The target is an HTH marR-type domain-containing protein from Microbacterium.

Target sequence: MPEPDRPEGGLGDAVRGLQDAMHGATIAIARAMGLNATDASALEHISYAQGQIGPTELGARLGISASSATEVVQRLVDSGHLERHRDERDRRRYVLVPTGAATDEVRTHLIPLRQRLDELEASFTASERTAIARYLCGAADVFRDATRNAPER

Starting nanobody, numbered sequentially along its chain: QVQLQESGGGSVQAGGSLKLSCAASGRTSSIYSMGWFRQAPGQDREFVATINWEGITNYADSVKGRFTISRDNAKNTGYLQMNSLKPEDTAVYYCAAFENPLGLPFLFIFYWGQGTQVTVSS

In silico complex, binder last:
Amino acid sequence: MPEPDRPEGGLGDAVRGLQDAMHGATIAIARAMGLNATDASALEHISYAQGQIGPTELGARLGISASSATEVVQRLVDSGHLERHRDERDRRRYVLVPTGAATDEVRTHLIPLRQRLDELEASFTASERTAIARYLCGAADVFRDATRNAPER
Amino acid sequence: QVQLQESGGGSVQAGGSLKLSCAASGRTSSIYSMGWFRQAPGQDREFVATINWEGITNYADSVKGRFTISRDNAKNTGYLQMNSLKPEDTAVYYCAAFENPLGLPFLFIFYWGQGTQVTVSS
């Protein structure tokens, strides 16, 4: 029997299962796009910075040197995942934008998944969706509180 | 899927003002950021401004103090208020958006609008 209903303790198991599945999907999509783990992490940070990130800052976020971050960016440009545009006033910064081809490739992987998740969500009543949202938001708050209180060593 | 529609472009005299709008439609709840780029004839498209879902903004140096980006999340619309316009601001202005539809790392979708012409006369 696939995935039985387990009210006691089952929500934590379900969250773990979802996390594992999302991680696996991320890895599989990155491989399909020809990206190693460092390249994929760079694209994530570049996207959150809306392309406004220099090699020192990117390196710090990736846990690598600024020169290595520059090589990662150059590899992503050379492989057709990014376009680099110089800031007219500061040549040490770039504006990094996904190419049309890279965006299309991401879209081919994500749109079918989003459509199926939309269908899944629509199979629940409004009351059920509210309860699910309450649990997920509360769990997220628990994790945020843990990171705020964790000592750095 | 997200669709972007710009409006508010036109012609003004130097020193004048325009306000551009970018209406997003479709599944807009996963839009992480909205922004504006511009392209003058014969030049590369250049960054103008961005605003993320938290309201944090960034501006190109050439427009700081003159342009203001904002967004109204209830209307799914971004705005670019352009004051003290100069002839060098003449360009096609493109709305842009980054969407993170599933919250997965690095899997953002980037959208361009169709562009709206801004012309600043001497």

All structures and binding effects here are model predictions, and experiments might show otherwise.

The first mutant swaps F to N at position 110 and Y to F at position 111, both in CDR3. With this pair, predicted binding suffers greatly. In the parent, the best design so far, F110 rests against target V97 and P98, while Y111 only grazes target R107. The mutant cannot be placed reliably, so the loss of a ring at 110 is only a possible cause.

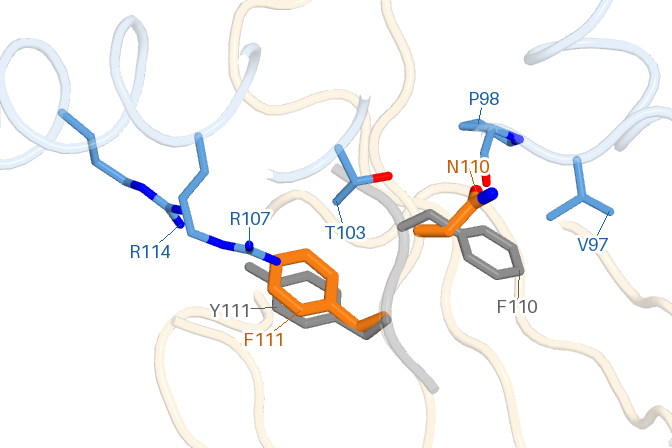
F to N at 110 and Y to F at 111, laid onto the parent's pose near target V97, P98 and R107, with old side chains gray, new ones orange and target residues blue. The close-ups each come from a single predicted structure, whose polar contacts are dashed; the text goes by what most predictions agree on, which may be fewer bonds.

As a result of N to S at position 52 in CDR2 and L to Y at position 107 in CDR3, much predicted affinity is lost. The parent's N52 brushes target Q50, and its L107 nestles among target I29, V106 and L110. No dependable pose emerges; a larger, hydroxyl-bearing ring may fit that aliphatic patch poorly.

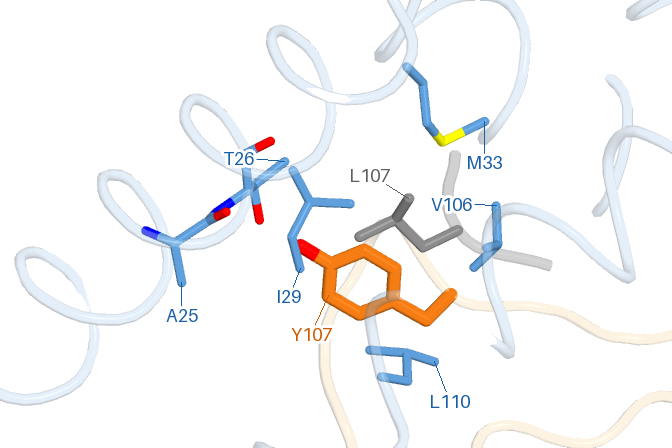
L to Y at 107, near target I29, V106 and L110.

For binding to the target, N to Y at position 58 in CDR2 and F to Y at position 110 are predicted to be beneficial. Binder N58 had no lasting contact, whereas Y58 lies against target Q50 and Q52, plausibly because its ring reaches farther and offers their amides a flat face. Y110 still meets target V97 and P98. The binder's framework F37 and R45 also pick up target H85, and its N52 backbone hydrogen-bonds to target Q50. Neither swap can take sole credit, and both pass into the new parent.

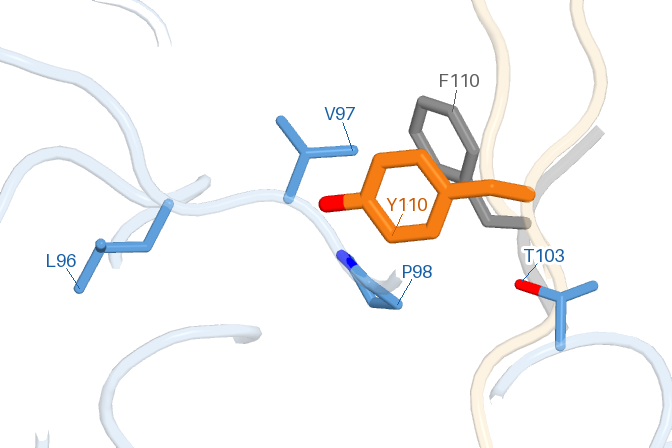
F to Y at 110, near target V97, P98 and T103.

On the matter of F to L at position 106 and L to S at position 107, modelled binding suffers severely. The parent's F106 fills a helical pocket lined by target T26, A30, L35, A40, L43 and E44, next to the patch holding binder L107. The mutant's placement is uncertain, but shrinking both residues probably leaves hydrophobic space unfilled.

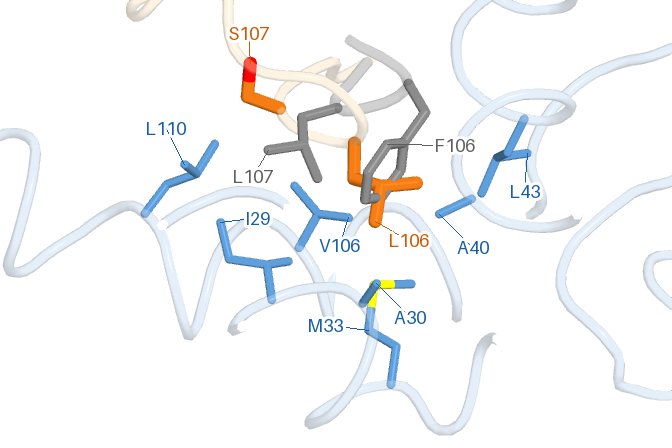
F to L at 106 and L to S at 107, near target I29, A30, L43 and V106.

The next mutant swaps R to Y at position 27 in CDR1, N to G at position 52 and L to F at position 104 in CDR3. As a result, expected affinity falls sharply. In the parent, R27 forms a salt bridge with target D118 despite lying close to the like-charged target R114, N52 meets target Q50, and L104 touches target M22. Tyrosine cannot make that bridge, though without a credible pose the blame stays unassigned.

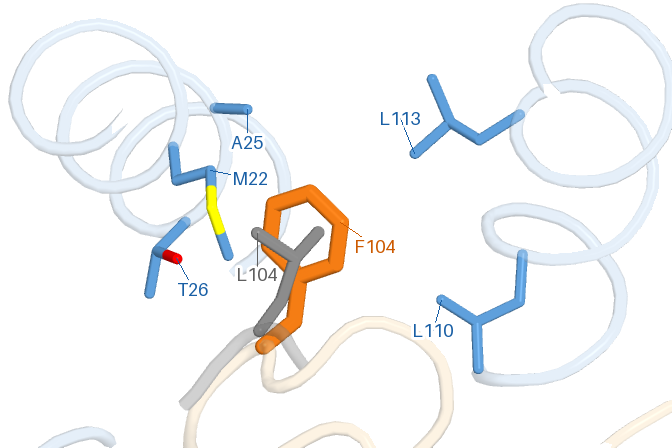
L to F at 104, near target M22, T26 and L113.

For predicted binding, Y to H at position 32 in CDR1 and I to Y at position 51 in CDR2 are harmful. Binder Y32 leaned on target Y48, and I51 skimmed target Q50; neither replacement holds a contact. Binder S33 also leaves target Q50, and T50 loses its hydrogen bond to it. The smaller imidazole may be a poorer partner for the target's tyrosine.

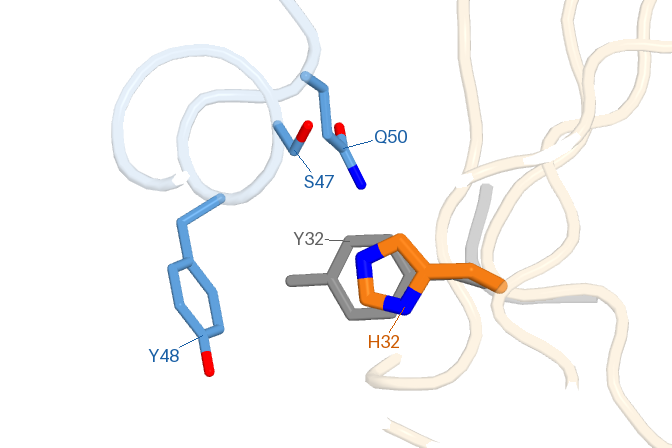
Y to H at 32, near target S47, Y48 and Q50.

With R to T at position 27, P to E at position 101 and L to W at position 102, computed binding suffers heavily. The parent's P101 and L102 cover target L110 and R114, with L102 extending to target L113. No trustworthy pose is found. A charge and a bulky indole could disrupt this largely nonpolar contact, and threonine also gives up the bridge to target D118.

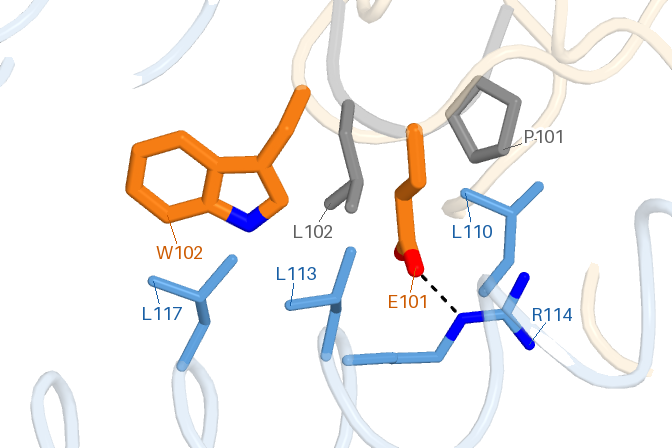
L to W at 102 and P to E at 101, near target L110, L113 and R114.

As a result of L to V at position 104 and P to E at position 105, a great deal of predicted affinity is lost. Binder L104 touched target M22, and P105 sat against target T26 and E44. The new arrangement is unresolved, but valine has less reach, and glutamate removes proline's hold on the loop while bringing negative charge toward target E44.

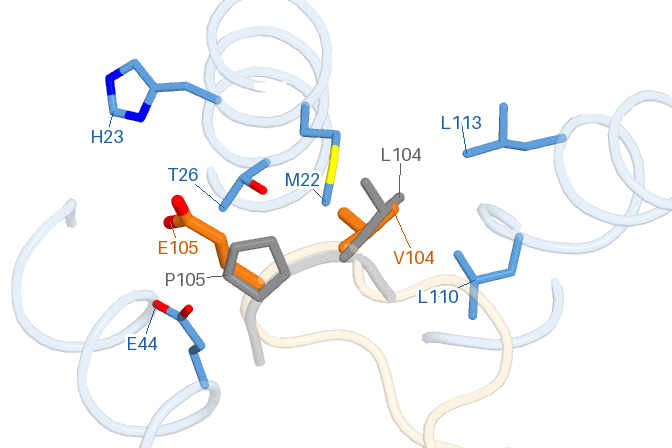
P to E at 105 and L to V at 104, near target M22, T26 and E44.

For binding, F to S at position 98, P to K at position 105 and Y to H at position 110 are predicted to be very harmful. In the parent these CDR3 residues meet target S47, target T26 and E44, and target V97 and P98, respectively. The mutant has no convincing pose. Lysine could in principle pair with target E44, but any such benefit fails to offset the loss of nonpolar surface or loop rigidity.

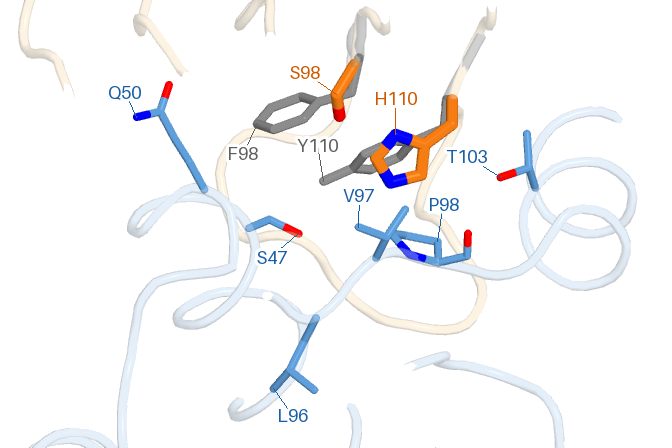
Y to H at 110 and F to S at 98, laid onto the parent's pose near target S47, V97 and P98.

On the matter of T to S at position 50, F to H at position 108 and Y to T at position 110, predicted binding suffers badly. Binder T50 hydrogen-bonded to target Q50, F108 lay against target S47, and Y110 covered target V97 and P98. Each replacement is smaller, which may loosen the fit, although the mutant's position is too doubtful to tell.

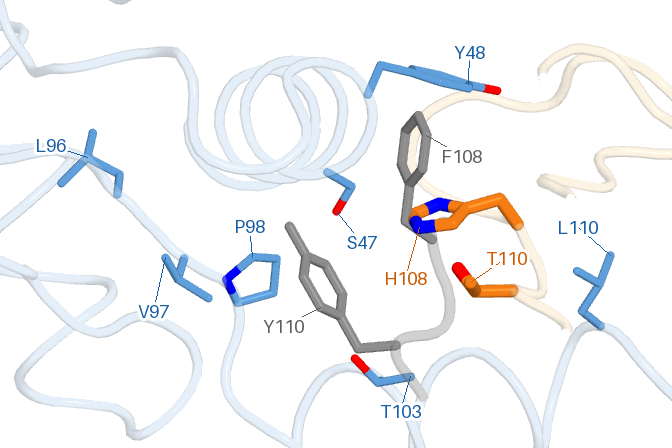
F to H at 108 and Y to T at 110, near target S47, Y48, V97 and P98.

As a result of I to T at position 51 and N to T at position 52, modelled affinity is lost. Binder N52 offered target Q50 close contact and a backbone hydrogen bond; T52 merely grazes it, and T51 has no stable partner. Binder T50 also fits less closely there, and D61 leaves target R93, while W112 gains target V97. The swaps seem to disturb how CDR2 sits around the target's glutamine.

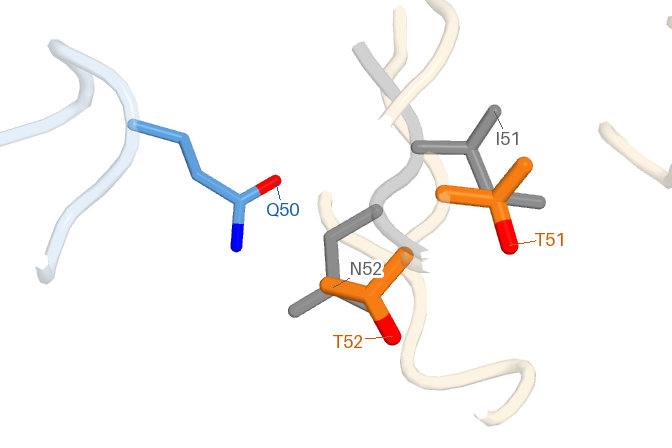
N to T at 52 and I to T at 51, near target Q50.

For computed binding, Y to L at position 32 and P to L at position 105 are strongly harmful. The parent's Y32 meets target Y48, and its P105 meets target T26 and E44. No firm pose results. Leucine is nonpolar but supplies neither an aromatic face nor proline's backbone constraint, and either might matter.

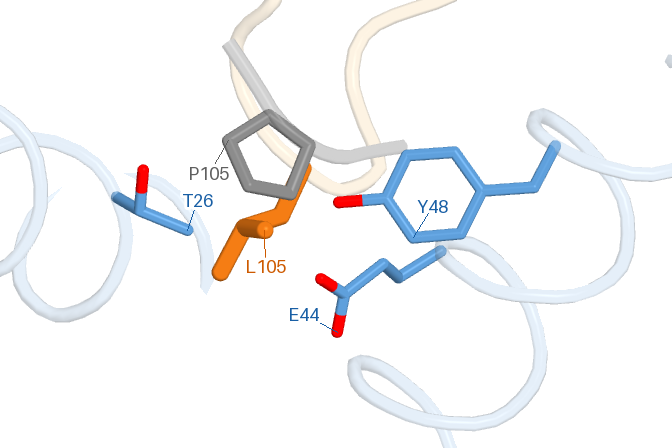
P to L at 105, near target T26, E44 and Y48.

With I to V at position 56 in CDR2 and F to L at position 98, predicted binding improves greatly. Binder I56 only brushed target Q50, whereas V56 makes a backbone hydrogen bond to it, and L98 keeps the contact with target S47. Binder D61 moves away from the like-charged target D90 but also from target R93, and L102 loses target L110. Slightly smaller hydrophobic residues may let the loops settle closer. The gain belongs to the pair, and this mutant becomes the parent.

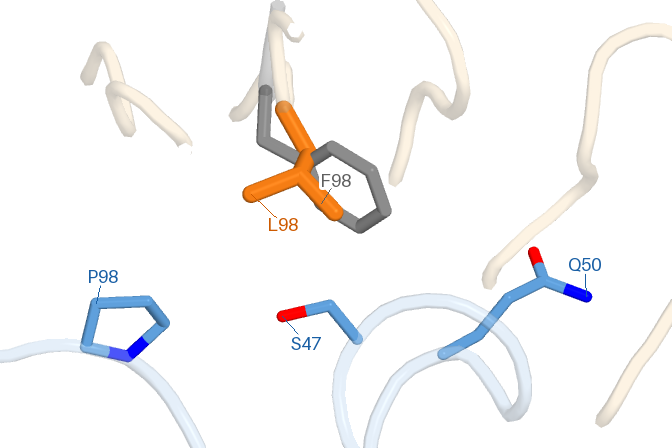
F to L at 98, near target S47, Q50 and P98.

As a result of Y to F at position 58, L to I at position 102 and Y to N at position 110, expected affinity drops steeply. Yet binder F58 retains target Q50 and Q52, and N110 retains target V97, P98 and a backbone hydrogen bond to T103. Binder I102 even adds target L110 and L117 to L113 and R114. Binder D61 again approaches target D90, which may cost something, but the contacts do not explain so large a loss.

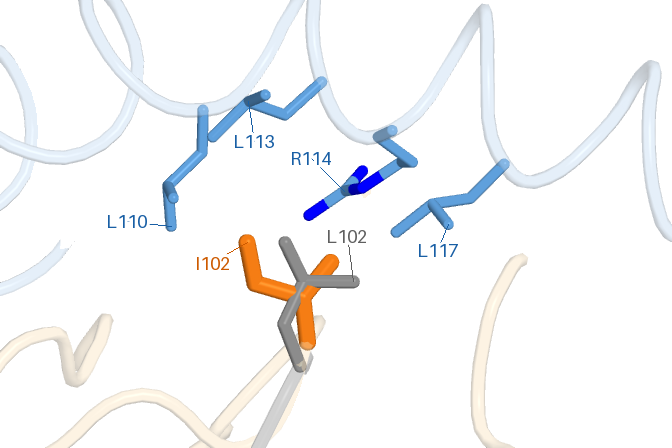
L to I at 102, near target L110, L113, R114 and L117.

For binding, Y to F at position 58, L to F at position 107 and F to V at position 108 are predicted to be highly harmful. The parent's Y58 meets target Q50 and Q52, its L107 target I29, V106 and L110, and its F108 target S47 and Y48. The mutant cannot be positioned with certainty. A ring at 107 may crowd the patch even without a hydroxyl, while valine at 108 may fall short.

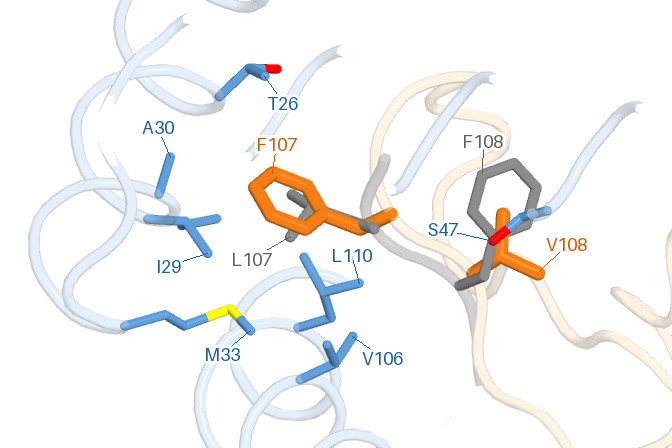
L to F at 107 and F to V at 108, near target I29, S47, V106 and L110.

On the matter of S to G at position 30 in CDR1, with W to T at position 53 and G to D at position 55 in CDR2, modelled binding improves. None of these positions holds a contact before or after, although binder L102 regains target L110. The effect may be indirect, through loop shape, and its cause remains unclear. All three swaps are kept.

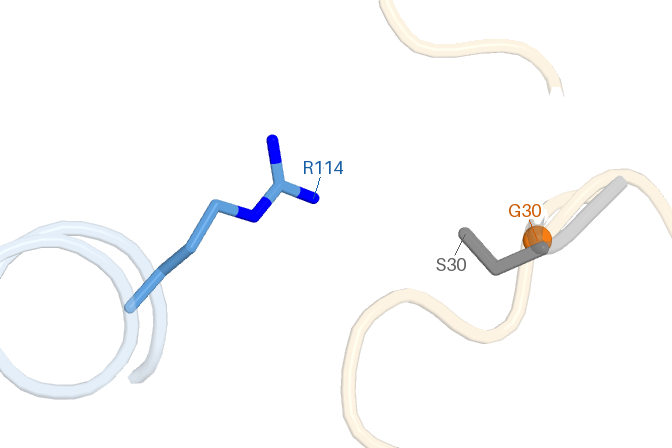
S to G at 30, with target R114 shown.

This mutant is the best design overall, with a confidently modelled interface and predicted binding far better than at the start. It carries G30, T53, D55, V56, Y58, L98 and Y110.

Final sequence: QVQLQESGGGSVQAGGSLKLSCAASGRTSGIYSMGWFRQAPGQDREFVATINTEDVTYYADSVKGRFTISRDNAKNTGYLQMNSLKPEDTAVYYCAALENPLGLPFLFIYYWGQGTQVTVSS

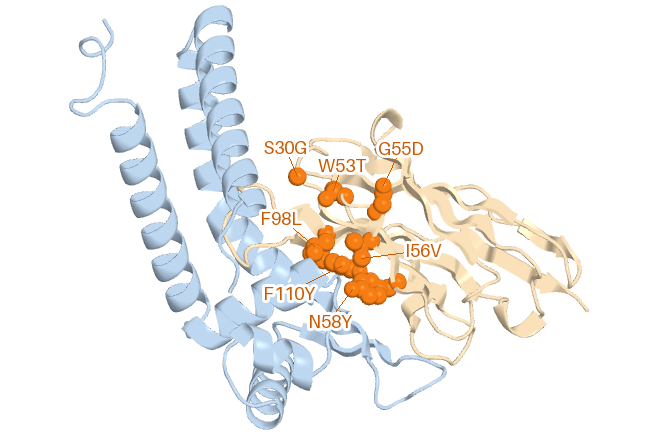
The final complex, with the target pale blue, the binder pale orange and side chains that differ from the start as orange spheres.

The predictions favor a hydrophobic CDR3 fitted closely to the target's helices. Binder F106 supplies a ring for the pocket around target A30, L35 and L43, and L107 an aliphatic side chain for target I29, V106 and L110. Around them, the favored binder keeps proline at 101 and 105, leucine at 98, 102 and 104, isoleucine at 109 and aromatics at 108 and 110.

Target Q50 is the polar focus, hydrogen-bonded by binder T50 and the backbone at 51, 52 and 56, with Y58 alongside. Binder Y32 provides a ring for target Y48, and framework F37 and F47 cover the target's strands. Binder R27, E99 and D61 pair with the opposite charges of target D118, R114 and R93.

The predictions disfavor rings or serine at binder position 107, small or more polar residues at 108 and 110, and replacing Y32, N52 or P105. Because every swap came with others, these preferences are inferred from combinations.